# Minibinder substitutions against a rhodanese-like domain

The target is a rhodanese-like domain-containing protein from Myxococcota.

Target sequence: MRSSSPRVPRRAFVAGALSVALAACKKGDDTATEASIGPLLAPSALAARVDDIKGGKVAVLYVGPDALFGRGHVPGARNVGAVDSEGGRRALSEELAAIPAETDIVLYCGCCPVRSCPNIRPASAALRKLGRANAHVLDLPTRFSTDWSDKGYPVERS

Starting binder sequence: MEELKRELRRLIRRLERESDSEAADELIRIMRKYRDDFKNPFVIEQVREFLEEPNPSEFNAFEFVVYLLTMLEKQ

All structures here are computer models, and the effects on binding are predicted from them rather than measured.

## Helices 1, 3 and 4 across the target surface

The first design is L15I+E16Q+F42V+E63D. In the starting binder, L15 makes a backbone hydrogen bond to target R71, E16 grazes target A67 and R71, and F42 rests on target S116. Binder E63 lies against target L68, R143 and S145, forming a salt bridge with R143 and hydrogen bonds to the side chain and backbone of S145. On a quick pass, the set is predicted to be binding-neutral, so the starting binder remains the current lead. D63 keeps the S145 bonds in a shifted pose, while I15, Q16 and V42 make only glancing contact. Binder E53 now pairs with target R143, perhaps replacing the salt bridge lost at 63.

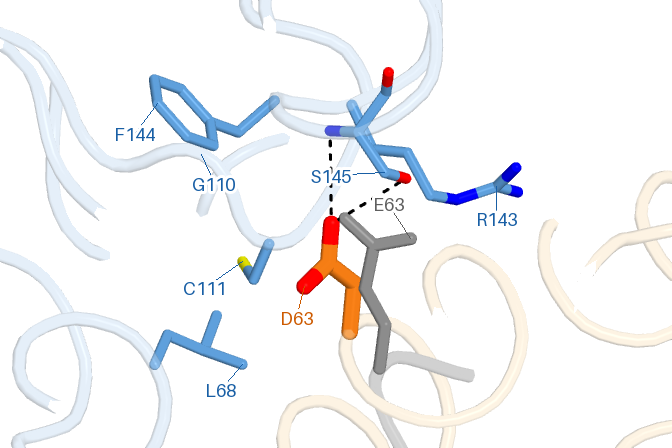
E63D beside target L68, R143 and S145, with the old side chain gray, the new one orange and target residues blue. In every panel, a dashed line is a polar contact in that particular model; the text follows the consensus of the predictions, so the two can differ.

E16F+E63F puts aromatic rings at the peripheral E16 on helix 1 and the hydrogen-bonding E63 on helix 4. Against the current lead, its predicted binding is judged worse. The pose moves, F16 skims target R71, and F63 meets target L68, R71, F144 and S145. Binder E18 finds new salt bridges, but these apparently cannot make up for the polar bonds that a phenyl ring cannot form.

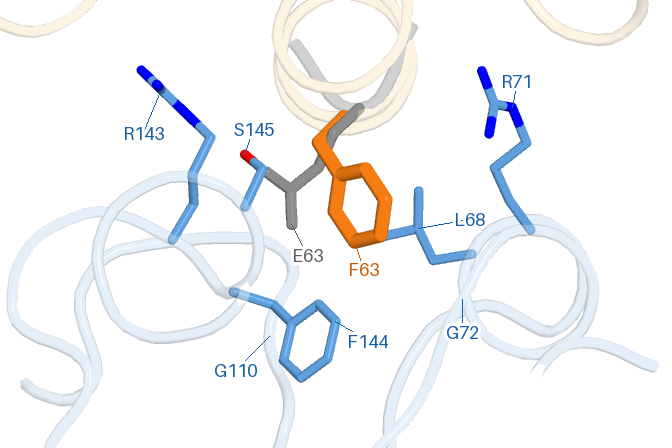
E63F near target L68, R71, F144 and S145, with the old binder overlaid on the new pose.

E63D alone shortens the acid that links target R143 and S145 by one methylene. The predicted strength of binding shrinks. D63 retains only a hydrogen bond to S145, and binder L15 loses its bond to target R71. Since the charge is unchanged, reach is the likely problem.

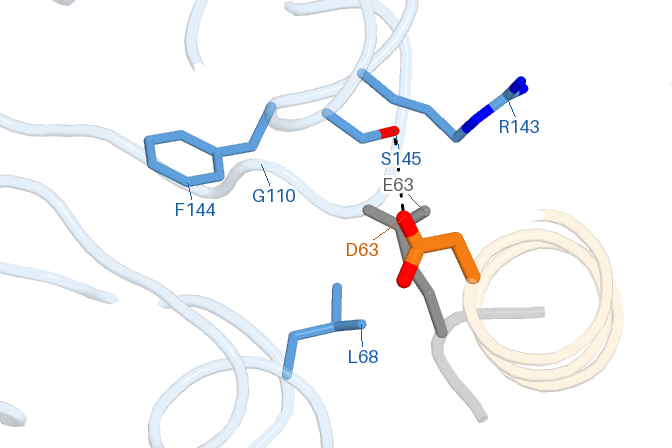
E63D with target L68, R143 and S145.

K74R changes a helix 4 lysine that pairs with target D84 and leans on P118. Its status is predicted affinity retained, and the current lead stays. R74 makes the same contacts, so either long, positive side chain seems to serve.

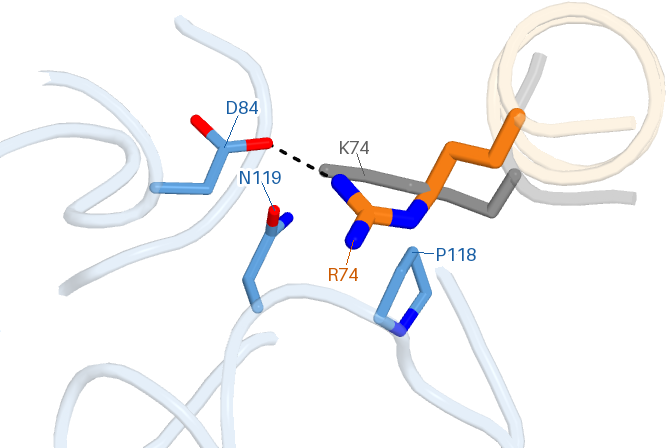
K74R with target D84 and P118.

E16S+E63K trims E16, at the edge of target A67 and R71, and reverses the charge facing target R143 and S145. This binder is expected to grip the target far worse. No reliable pose emerges. A lysine beside R143 is a plausible cause, though the two substitutions are not separated here.

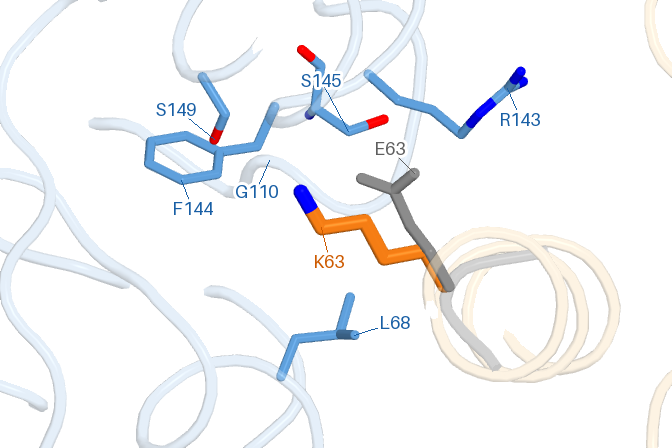
E63K overlaid on the lead's pose, near target L68, R143 and S145.

Q46T replaces the helix 3 glutamine that hydrogen-bonds to target R143. Set against the current lead, its modelled binding is inferior. The pose shifts and T46 only brushes target P113, probably because threonine is too short to reach the arginine.

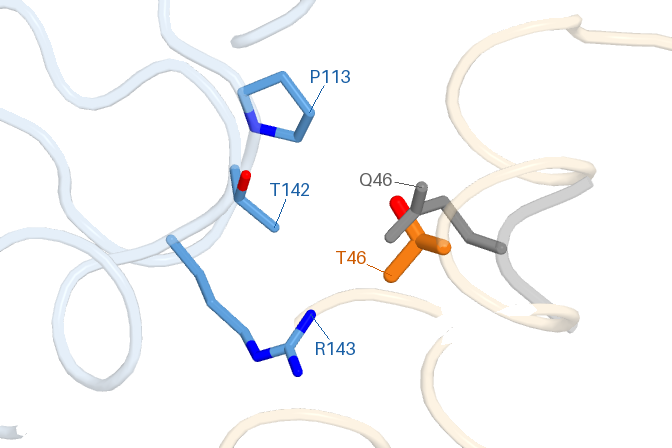
Q46T with target P113 and R143.

F42I+Q46F+F62Y+K74W alters four binder contacts: F42 on target S116, Q46 on R143, F62 on A67 and R71, and K74 on D84 and P118. A quick pass predicts that it hurts binding. The model cannot place this binder with confidence. Trading the polar side chains at 46 and 74 for bulky rings may contribute, but no single substitution can be blamed.

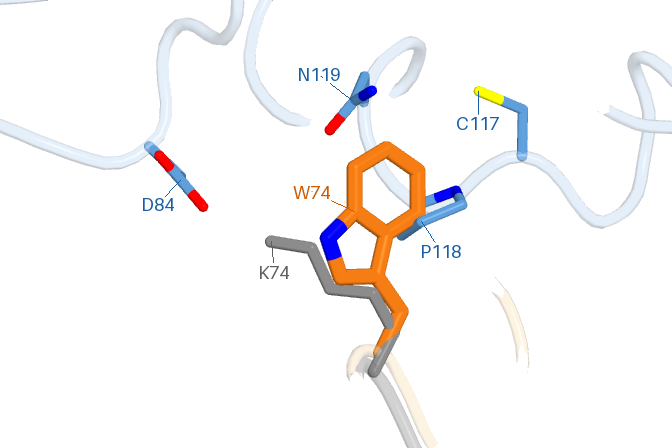
K74W overlaid on the lead's pose, near target D84 and P118.

## Helix 1 and the region around target R143

I12L swaps isomers at a helix 1 position with no consistent target contact. Its predicted binding is judged better, and it becomes the current lead. L12 also stays clear of the target, so contacts do not explain the gain. Leucine favors helices more than isoleucine does and may help the binder's own fold.

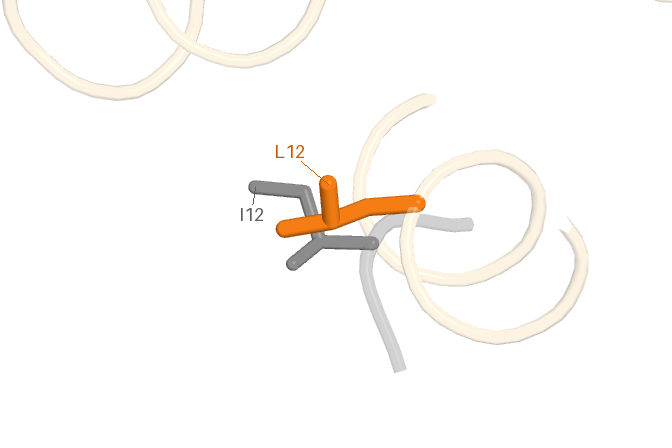
I12L, with no target residue close enough to be drawn.

F42V+Q46E changes two helix 3 residues. In the current lead, F42 has no lasting target contact, and Q46 hydrogen-bonds to target R143. Predicted binding strength grows, and both substitutions are carried forward. E46 forms a salt bridge with R143, and V42 lightly touches target P113 and S116. On helix 4, Y67 and T70 gain contact with target R143 and C111 respectively, while F59 and N60 leave target S145. An acid as long as glutamine suits the arginine, although V42 may share the credit.

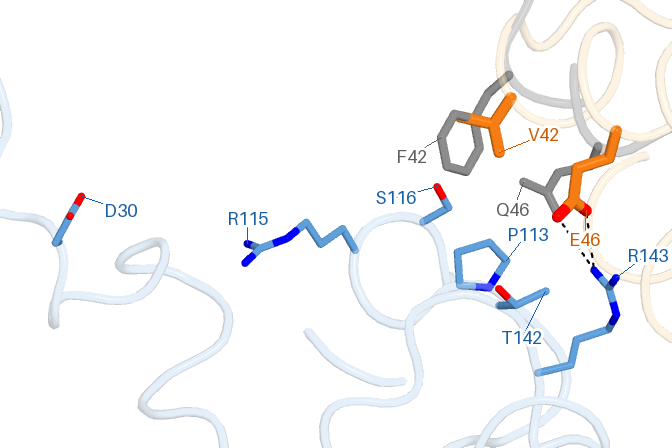
Q46E and F42V with target P113, S116 and R143.

## Helix 4 along the target's cysteine loop

K74H replaces a lysine that now touches only target P118. Predicted affinity holds level, and the current lead is unchanged. H74 keeps the proline contact and hydrogen-bonds to target D84, with no evident net benefit.

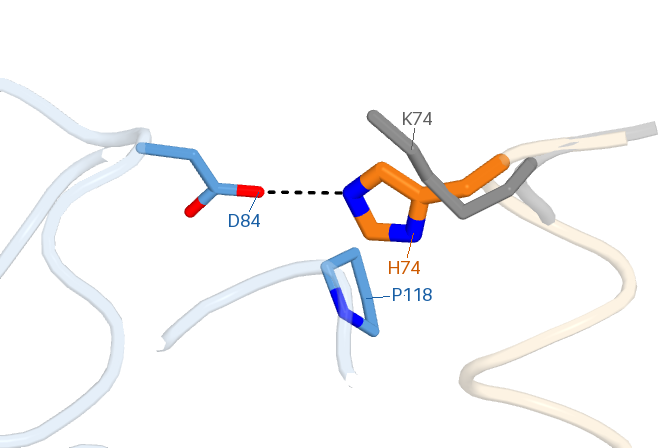
K74H with target D84 and P118.

D37E+F64R+Y67G+K74H combines a helix 2 position away from the target with three helix 4 contacts. Binder F64 lies on target R143, Y67 covers C111, C112, P113 and R143, and K74 touches P118. This binder is predicted to grip the target better, and it becomes the current lead with all four substitutions.

E37 stays out of contact, H74 remains on P118, G67 scarcely meets the cysteines, and R64 sits near the like-charged R143. Binder E49 gains a salt bridge to R143 as E63 loses its own, and V42 settles on target S116. The contacts give no simple explanation, though removing two rings might let helix 3 seat more closely.

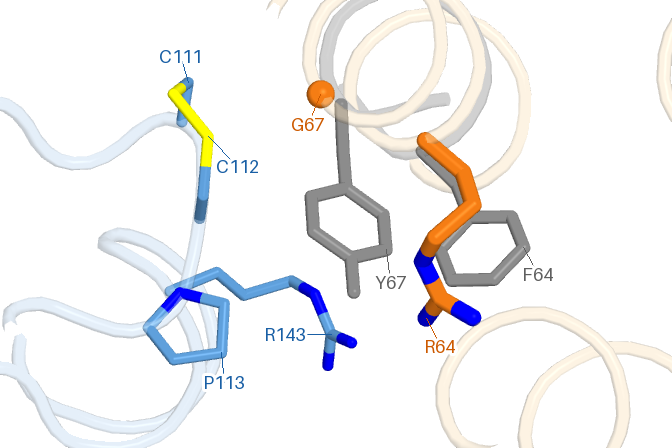
Y67G and F64R with target C111, C112, P113 and R143.

R64Y restores a ring where the binder's arginine neighbors target R143. Compared with the current lead, its computed binding is inferior. Y64 lies against R143, but the salt bridge from binder E49 to that residue disappears. The ring may obstruct a pairing that the flexible arginine allows despite its charge.

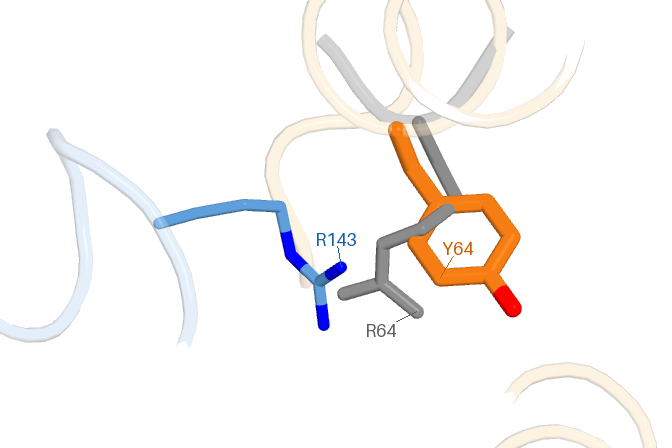
R64Y with target R143.

## Helix 4 opposite target L68 and S145

E63D is now tested in the current lead, where E63 contacts target L68, R143 and S145 and hydrogen-bonds to the serine's side chain and backbone. A quick pass predicts that it hurts binding badly. D63 stays on L68 but pairs with target R71 and abandons S145. The new salt bridge appears a poor substitute for those hydrogen bonds.

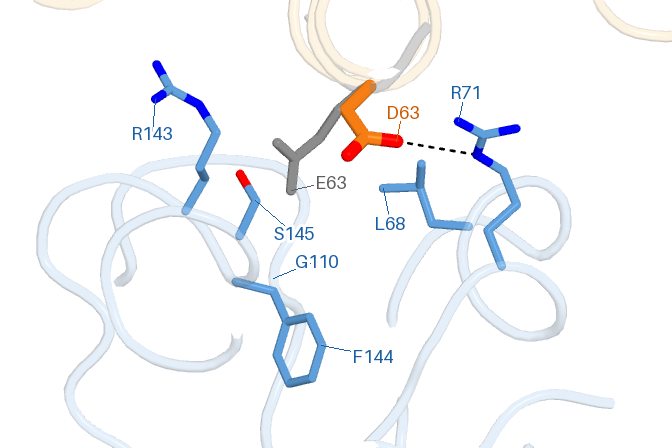
E63D with target L68, R71, R143 and S145.

E63W places the largest aromatic side chain at the same site between target L68 and S145. Its predicted binding is judged far worse than the current lead's. W63 touches both residues without hydrogen bonding, which suggests that filling the space is not enough.

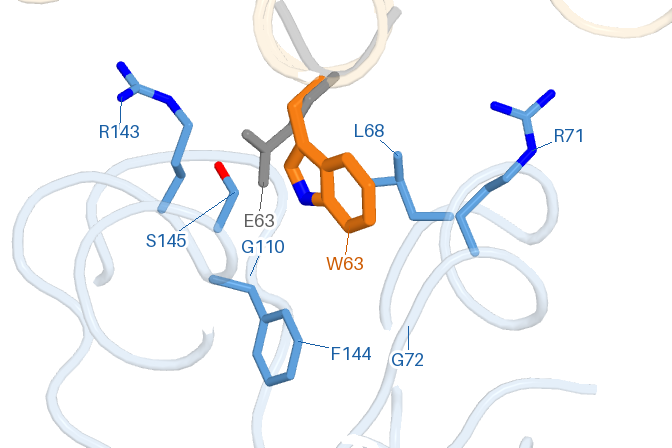
E63W with target L68, R143 and S145.

E63Y exchanges the carboxylate bonded to target S145 for a ring with a hydroxyl. Modelled binding strength falls sharply. Y63 rests on target L68 and S145, and binder F59 also reaches S145, but the hydrogen bonds are gone. The hydroxyl is probably poorly placed to replace them.

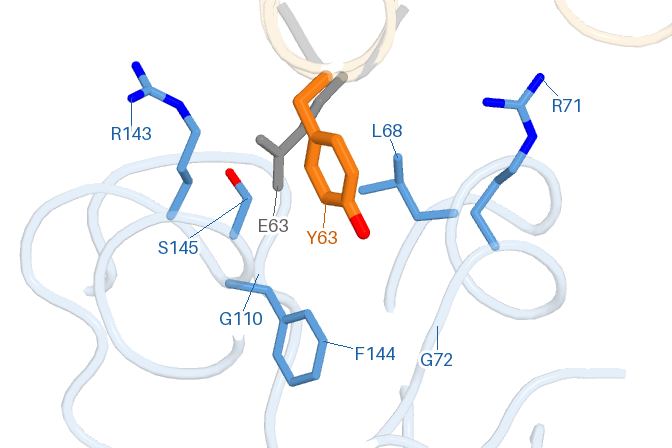
E63Y with target L68, R143 and S145.

L15I+E16I+E46R+E63R changes binder L15 and E16, which skim target R71 and A67, along with two acids. E46 touches target P113 and pairs with R143, while E63 holds S145. Predicted affinity is greatly diminished. No dependable pose is found, and crowding positive charge around R143 is a likely contributor.

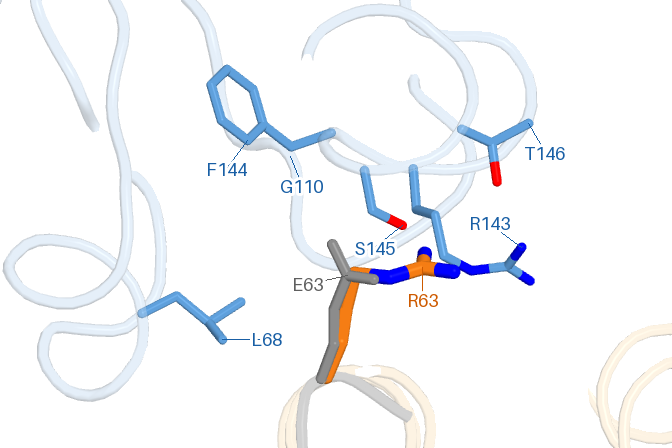
E63R overlaid on the lead's pose, near target L68, R143 and S145.

E63K alone reverses the charge of the residue bonded to target S145. The binder is expected to grip far worse, and it has no trustworthy pose. Lysine cannot accept a hydrogen bond from the serine's backbone and probably repels target R143. This substitution could by itself account for the result of E16S+E63K.

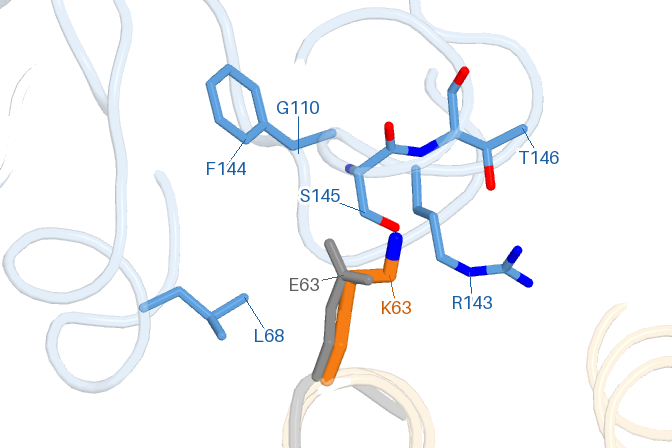
E63K overlaid on the lead's pose, near target R143 and S145.

F62Y+E63K+R64M+M71L alters binder F62 on target A67, L68 and R71, E63 on S145, R64 near R143, and M71 on C112. Set against the current lead, its predicted binding is far inferior. The pose is again uncertain. Because E63K does this alone, little can be learned about the other three substitutions.

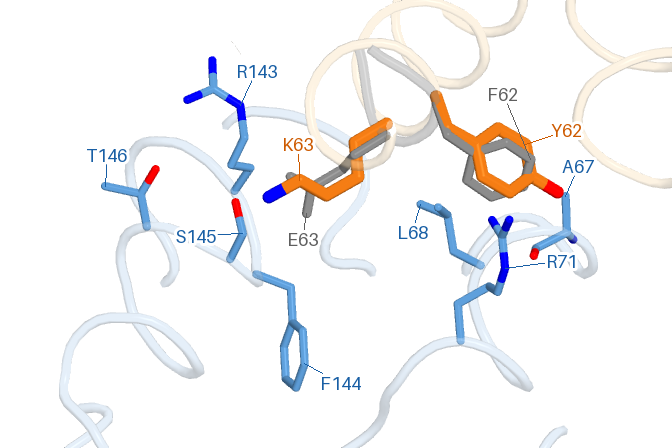
E63K and F62Y overlaid on the lead's pose, near target A67, L68, R71 and S145.

E63D+T70V shortens the acid at target S145 and removes the hydroxyl from T70, which lies on target P65, C111, C112 and P118. A quick pass predicts weaker binding. D63 again turns to target R71, and binder E49 loses its salt bridge to R143. V70 preserves the threonine's contacts, and binder M71 reaches target S116. The decline is smaller than with E63D alone, so valine may suit this nonpolar patch, but it is untested by itself.

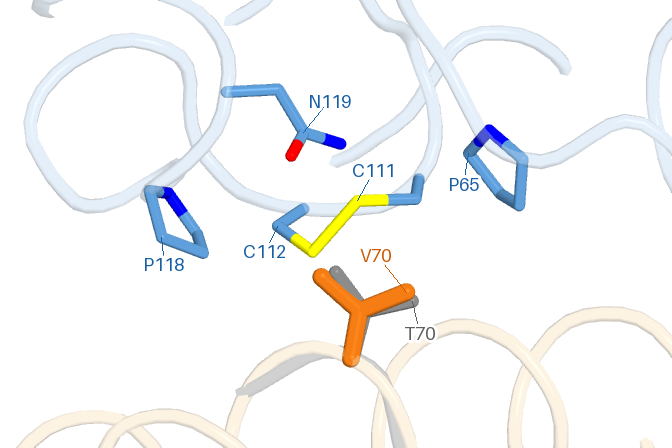
T70V with target P65, C111, C112 and P118.

## The resulting interface

The best design carries I12L+D37E+F42V+Q46E+F64R+Y67G+K74H. It has a confidently modelled interface and is predicted to bind far better than the starting binder.

Final binder sequence: MEELKRELRRLLRRLERESDSEAADELIRIMRKYRDEFKNPVVIEEVREFLEEPNPSEFNAFERVVGLLTMLEHQ

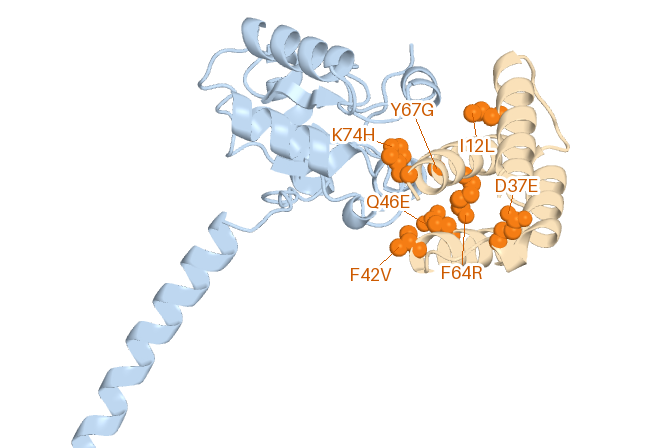
The whole final complex, with the target pale blue, the binder pale orange and side chains that differ from the start as orange spheres.

The predictions favor glutamate at binder position 63 above all, with the length and charge to hydrogen-bond to target S145 while lying against L68 and R143. They also favor acids on helix 3, where E46 and E49 pair with target R143.

A largely nonpolar surface surrounds these bonds. Binder F59, F62 and V66 cover the target's stretch from P65 to R71, T70 and M71 meet the cysteine loop, and V42 rests on P113 and S116. Position 74, over target P118, accepts lysine, arginine or histidine. Away from the interface, leucine is preferred to isoleucine at 12. Arginine does better than tyrosine at 64, and glycine is accommodated at 67, though only tested alongside other substitutions.

The predictions argue against aromatic or positive residues at 63, and against aspartate there, which breaks even only in one shifted pose with other substitutions. They also disfavor a short threonine at 46, where target R143 appears to need a longer polar partner.